Biochemist: The target is an HxlR family DNA-binding transcriptional regulator from Propionibacteriales.

Its sequence is: MAQPFDVFDPTCPSRELVDHVIDRWGALVVVALLDSPHRFSETARAVGGISDRMLSRTLATLTADGLVTRSEQPGQRVEYSLTSPGRRVATAMEGLVGAIYEVMPDVMAARAQQAPTPVLS

The starting minibinder is: MSEKEEEVLKEIKELRKKMSKRGKKFADRLIKIFEKGELEKAEAVAKSMAKHFARNKPKDGELFKEILELIRKLRREQ

Predicted structure:
């Protein structure tokens, strides 16, 4: 019988997907694609701070995982879009973004309490 | 919660009804903060949510901007 998927097992194939999606670029790329297909440059702008090399690598990885597909229509520019599984994953990642926004005021308050003591003189 | 805060909350819930499924999930997080009376946090969160949807769900982005302005007006009146 096939073994169950276990994201806490570093040798499980599902752990590889966690690594691809939750790394600093994968989640942002799939969230950027939620509403529409994007050209490469549009994806780079939407994510912000990603190099072309890193974006190319991220898109290739997500495509090999079957989360993203690349359109190759004659006479049209290449676009990247989510597959059905990719949309399920991207929707969950957008939920994480929502939770991050919800807690950021608390995070900023906590960070301010850890700030170095000002130099007095 | 004050009567004015309850009136604004009612308006926020009406704006939520107009949102996409994705927008409603974000609005529910915002409403919880507002219901706790944490208006400064609600304002900060509404601003982030408006920006988030402005690029890829412009109707939802505009609805969050309306919510942001309601909260700002409420805070100015207190």

Structural biologist: Every structure and every change in binding we discuss is a computed prediction, not a measurement.

Biochemist: What does N56→L do, at the end of the binder's third helix?

Structural biologist: It is predicted to leave binding about the same. N56 rests against the target's D35, while leucine only grazes V31, A32 and D35. Elsewhere, binder R29 stops packing against target E102. The starting design remains the current lead.

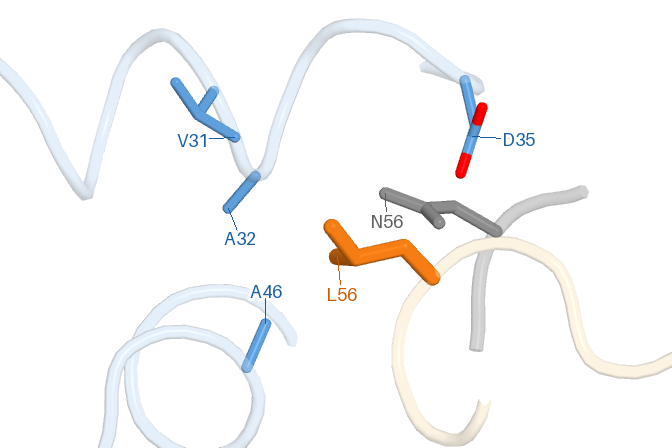
N56→L, with the old side chain in gray, the new one in orange and target residues V31, A32, D35 and A46 in blue. Here and below, any dashes link polar atoms that lie close in one sampled model; the text follows the consensus of the predictions, so the two can differ.

Biochemist: And N56→F at the same position?

Structural biologist: That substitution is predicted to boost binding. Phenylalanine settles against target A32 instead of D35, and binder K57 also loses its packing on D35. A large nonpolar ring plausibly suits alanine's methyl group, which leucine hardly reaches. This variant becomes the current lead.

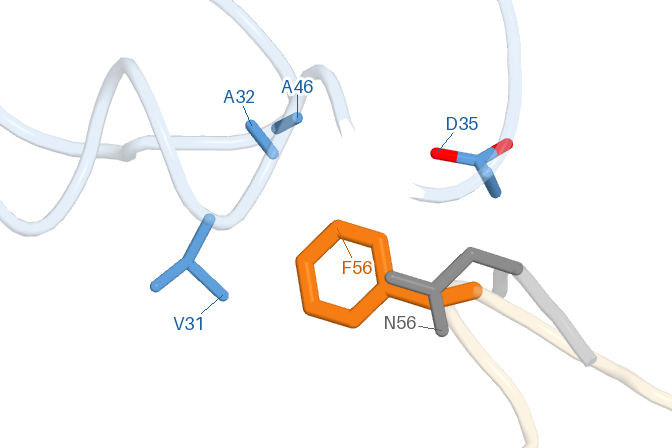
N56→F beside target residues V31, A32, D35 and A46.

Biochemist: What about F26→R in the second helix, together with V45→Y in the third?

Structural biologist: The pair is predicted to diminish binding sharply. Binder F26 lies across target E94, G98 and Y101, and V45 meets target E102 and P105. The variant cannot be placed reliably, so its contacts are unknown. Burying a charge or crowding the interface could be responsible, but I can't separate the substitutions. Neither is kept.

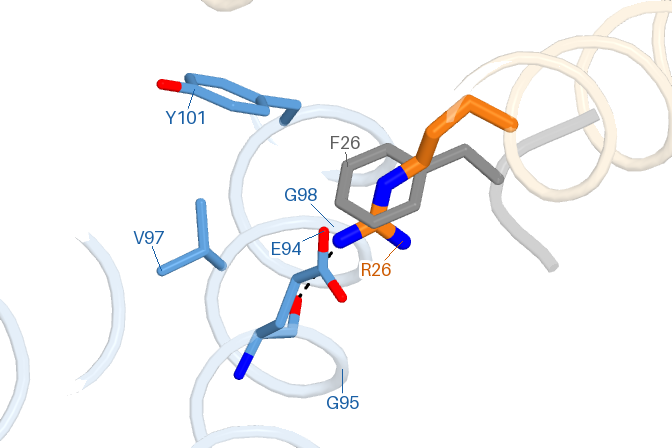
F26→R among target residues E94, G95, V97, G98 and Y101.

Biochemist: How does R22→I fare, in the second helix?

Structural biologist: It is predicted to diminish binding greatly. In the current lead, R22 leans on target L34 and forms a salt bridge with E94. With isoleucine, no trustworthy arrangement of the complex emerges. I infer that this acidic patch needs arginine's reach and positive charge, and R22 stays.

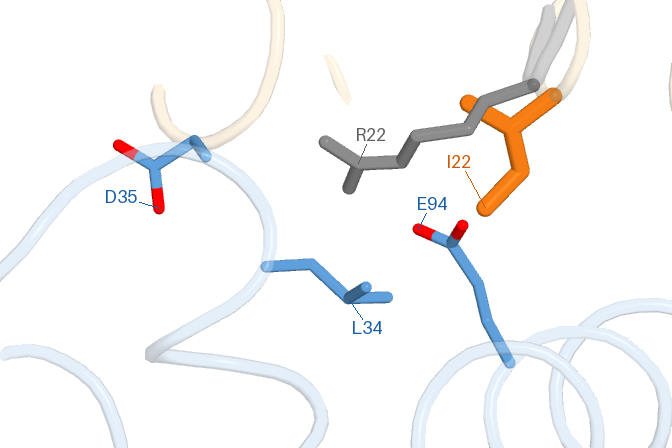
R22→I, with the variant laid onto the earlier design's pose, near target L34, D35 and E94.

Biochemist: Back in the third helix, what happens with H52→Y?

Structural biologist: Tyrosine is predicted to boost binding. Histidine hydrogen-bonds to target E94 and Y101 and rests on Y101. Tyrosine keeps the bond to E94 and spreads across V31, E94, V97 and Y101, while binder R22 gains packing against E94. The larger ring seems to cover more nonpolar surface while still offering a hydrogen bond donor. Y52 joins F56 in the current lead.

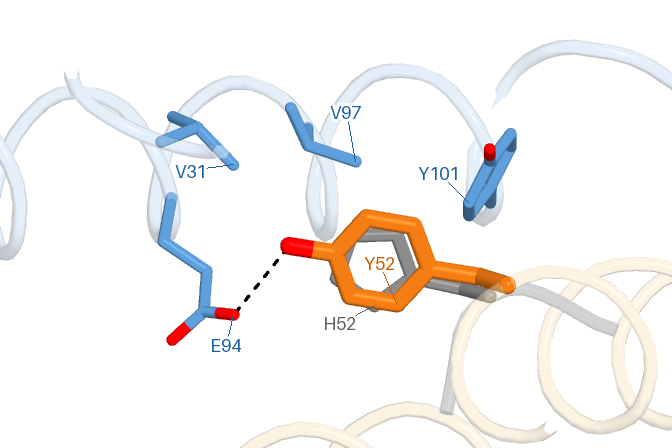
H52→Y with target residues V31, E94, V97 and Y101.

Biochemist: Suppose the substitution is F56→I.

Structural biologist: That is predicted to diminish binding. The ring's contact with target A32 disappears, and isoleucine merely brushes D35 and E94. Together with the leucine variant, this suggests that being hydrophobic is not enough without the reach or shape to meet A32. F56 is retained.

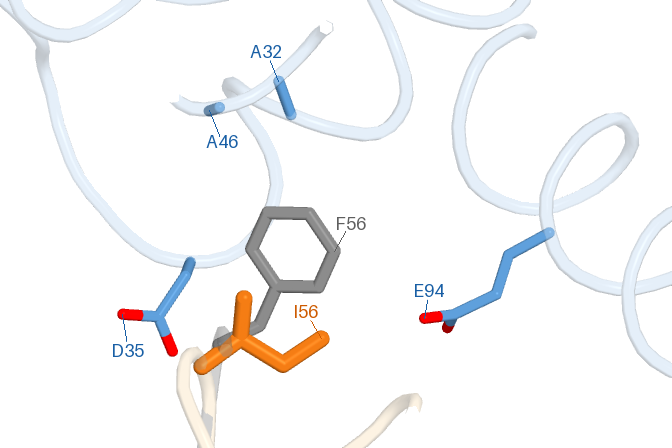
F56→I near target residues A32, D35, A46 and E94.

Biochemist: What comes of Y52→W?

Structural biologist: Predicted binding is greatly diminished. Tryptophan still touches target V31, V97 and Y101 and hydrogen-bonds to E94, losing only the packing against E94. Its bulk may fit awkwardly, but the contacts don't explain so large a drop. The current lead keeps tyrosine.

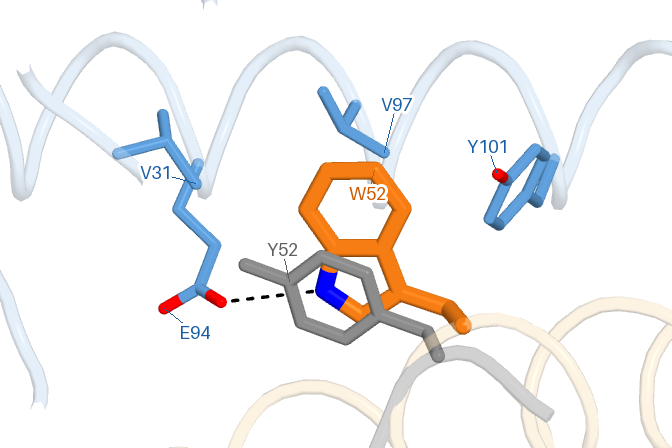
Y52→W alongside target residues V31, E94, V97 and Y101.

Biochemist: And R29→K in the second helix, combined with F56→H?

Structural biologist: Together they are predicted to diminish binding. Lysine preserves arginine's salt bridge to target E102 and packs against G98 and E102, but loses the contact with A99 and the hydrogen bond to the G95 backbone. Histidine leaves target A32 to touch and hydrogen-bond with D35, which also gains a salt bridge from binder R22. The losses at either position could outweigh those gains, and both substitutions are set aside.

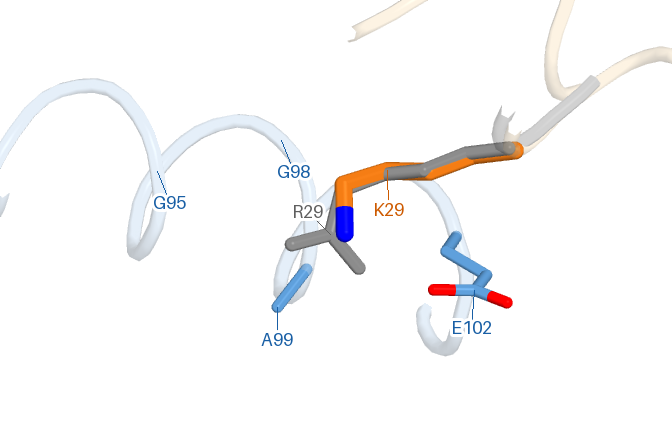
R29→K facing target residues G95, G98, A99 and E102.

Biochemist: How does F56→W compare?

Structural biologist: Binding is predicted to be essentially unchanged. Tryptophan holds on to target A32 and adds D35 and A46, while binder R22 slips off target L34. Either large aromatic ring appears to serve here, with no clear reward for the extra contact, so F56 stays.

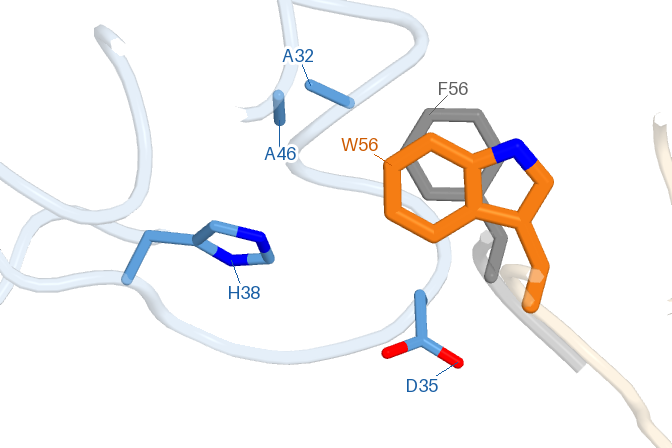
F56→W with target residues A32, D35, H38 and A46.

Biochemist: What about K51→N in the third helix and E77→S in the fourth?

Structural biologist: They make little difference to predicted binding. Neither position has a lasting contact with the target before or after, which probably explains the tolerance. The current lead stands.

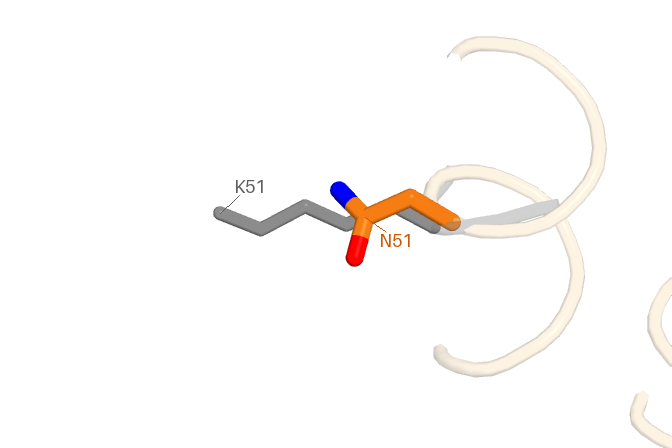
K51→N, with no target residue close enough to be drawn.

Biochemist: Take K32→R in the second helix, with P58→N in the loop after the third.

Structural biologist: This variant is predicted to boost binding. Neither original residue engages the target steadily. R32 now just reaches target E102, N58 has no steady partner, and binder R22 gains a salt bridge to target D35. Replacing proline might let the loop relax, and arginine suits an acidic neighbor, but neither substitution can be credited alone. Both enter the current lead.

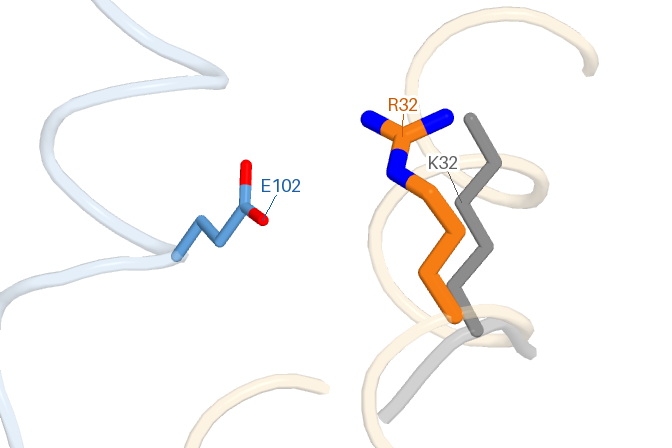
K32→R next to target residue E102.

Biochemist: What if Y52→H is paired with K57→G in that loop?

Structural biologist: Predicted binding holds about level. Histidine keeps the hydrogen bond to target E94 and the contact with Y101, but gives up tyrosine's wider packing. Glycine removes a faint touch on target D35. Binder F26 also loses target V97, and binder R55 loses its hydrogen bond to the target's A46 backbone. Given tyrosine's earlier advantage, glycine may be compensating, though the contacts don't show how. The current lead retains Y52 and K57.

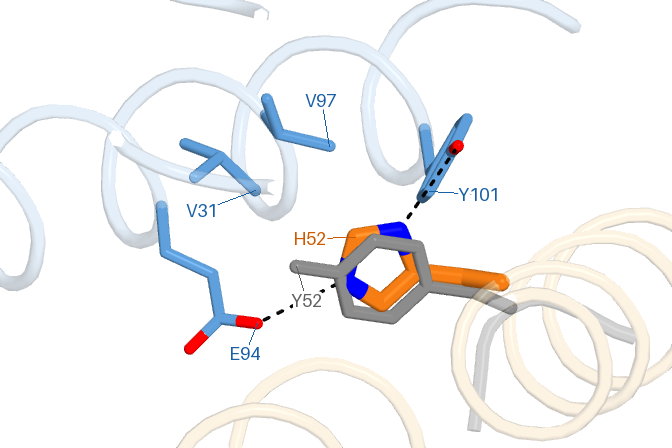
Y52→H beside target residues V31, E94, V97 and Y101.

Biochemist: And Y52→F on its own?

Structural biologist: Removing the hydroxyl is predicted to diminish binding. Phenylalanine still sits against target V31, V97 and Y101, but neither packs against E94 nor hydrogen-bonds to it. That points to a useful role for tyrosine's polar tip, although tryptophan shows that a hydrogen bond alone is no guarantee. Y52 remains.

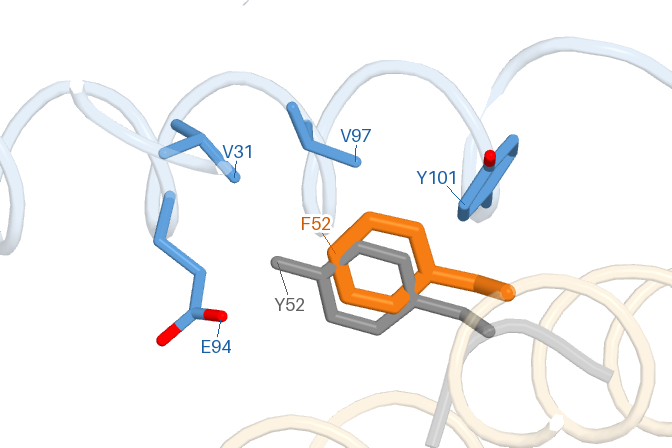
Y52→F among target residues V31, E94, V97 and Y101.

Biochemist: What do A44→M and A50→M do, both in the third helix?

Structural biologist: They are predicted to boost binding. Binder A44 scarcely reaches target P105, whereas the longer methionine lies against its nonpolar ring. Position 50 has no steady target contact either way. That makes M44 the more visible explanation, but an indirect effect of M50 can't be excluded. Both are carried into the current lead.

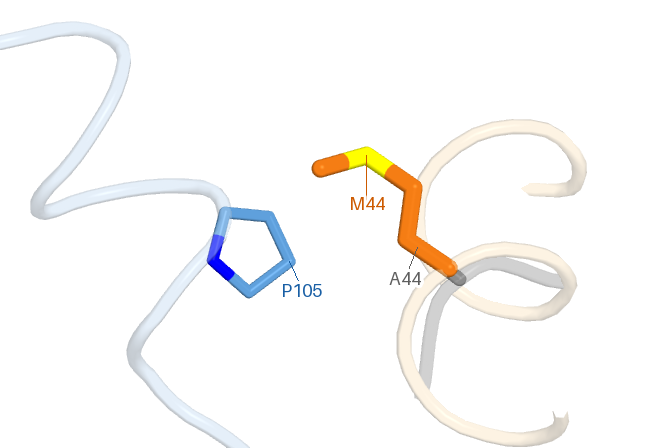
A44→M next to target residue P105.

Biochemist: How about E3→S in the first helix, along with R29→F?

Structural biologist: That combination is predicted to diminish binding severely. Position 3 has no stable contact before or after. Phenylalanine covers target G98, A99 and E102 as arginine does, but cannot form the salt bridge to E102 or the hydrogen bond to the G95 backbone. Those polar losses are the likely cause, though E3→S may contribute. The variant is dropped.

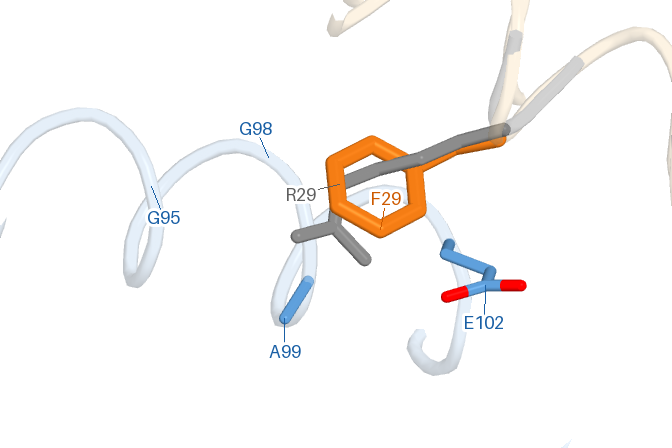
R29→F facing target residues G95, G98, A99 and E102.

Biochemist: What is the outcome for K36→R, in the second helix?

Structural biologist: No appreciable change in binding is predicted. The charge is the same, and neither side chain consistently meets the target. K36 stays.

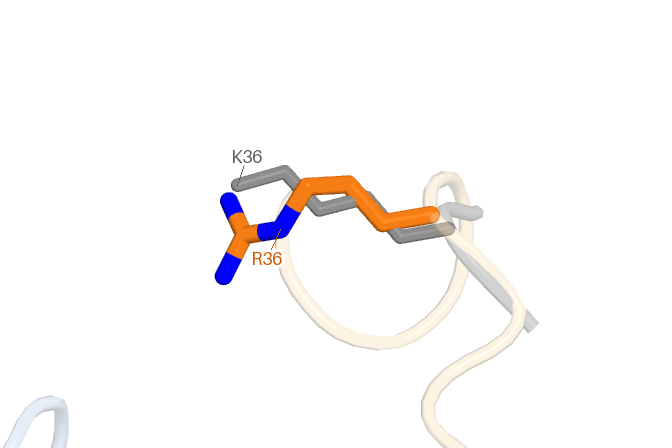
K36→R, with no target residue near enough to appear.

Biochemist: And R22→I together with R55→L in the third helix?

Structural biologist: These are predicted to diminish binding steeply. In the current lead, R22 forms salt bridges with target D35 and E94, while R55 rests on target A46 and hydrogen-bonds to its backbone. Nonpolar side chains cannot supply those polar links, and the variant's placement is too uncertain to describe. Since R22→I alone already causes a large predicted loss, this says little about R55→L. Neither is adopted.

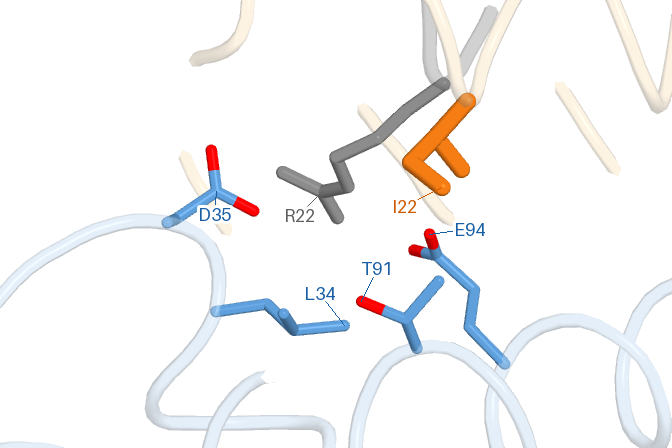
R22→I, with the variant superimposed on the earlier design's pose, near target L34, D35, T91 and E94.

Biochemist: Which design comes out best overall?

Structural biologist: The one carrying K32→R, A44→M, A50→M, H52→Y, N56→F and P58→N. Together these are predicted to boost binding greatly over the start, with a confidently modelled interface. In that model, binder R32 forms a salt bridge with target E102, and binder N58 hydrogen-bonds to target D35.

Its sequence is: MSEKEEEVLKEIKELRKKMSKRGKKFADRLIRIFEKGELEKAEMVAKSMMKYFARFKNKDGELFKEILELIRKLRREQ

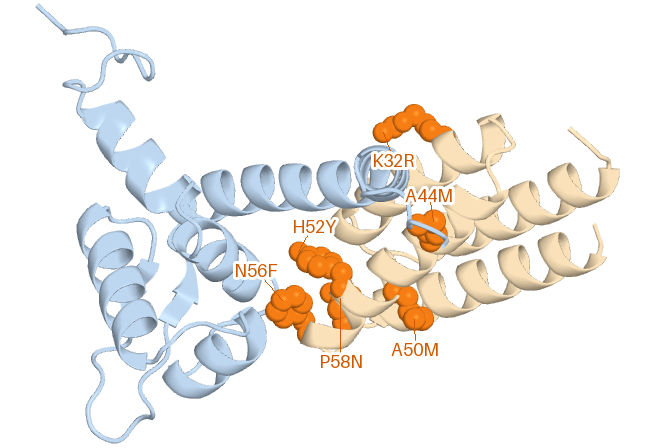
The whole final complex, with the target in pale blue, the binder in pale orange and side chains that differ from the start as orange spheres.

Biochemist: So what does this target want from a binder?

Structural biologist: The predictions favor aromatic packing flanked by positive charges, presented by the binder's second and third helices. F26 covers target E94, V97, G98 and Y101. Position 52 does best with tyrosine, which combines broad packing with a hydrogen bond to target E94, and position 56 with a large aromatic ring against target A32. Arginine at 22 pairs with target D35 and E94, and arginine at 29 with target E102 and the G95 backbone. Binder R32 near target E102 and binder M44 on target P105 also look favorable, though each arrives with another substitution.

The predictions argue against isoleucine at 22 or 56, and against tryptophan or phenylalanine at 52. With less certainty about the individual cause, they also disfavor replacing R29, or combining arginine at 26 with tyrosine at 45. Overall, they favor adding nonpolar contact while preserving the polar links to the target's acidic residues.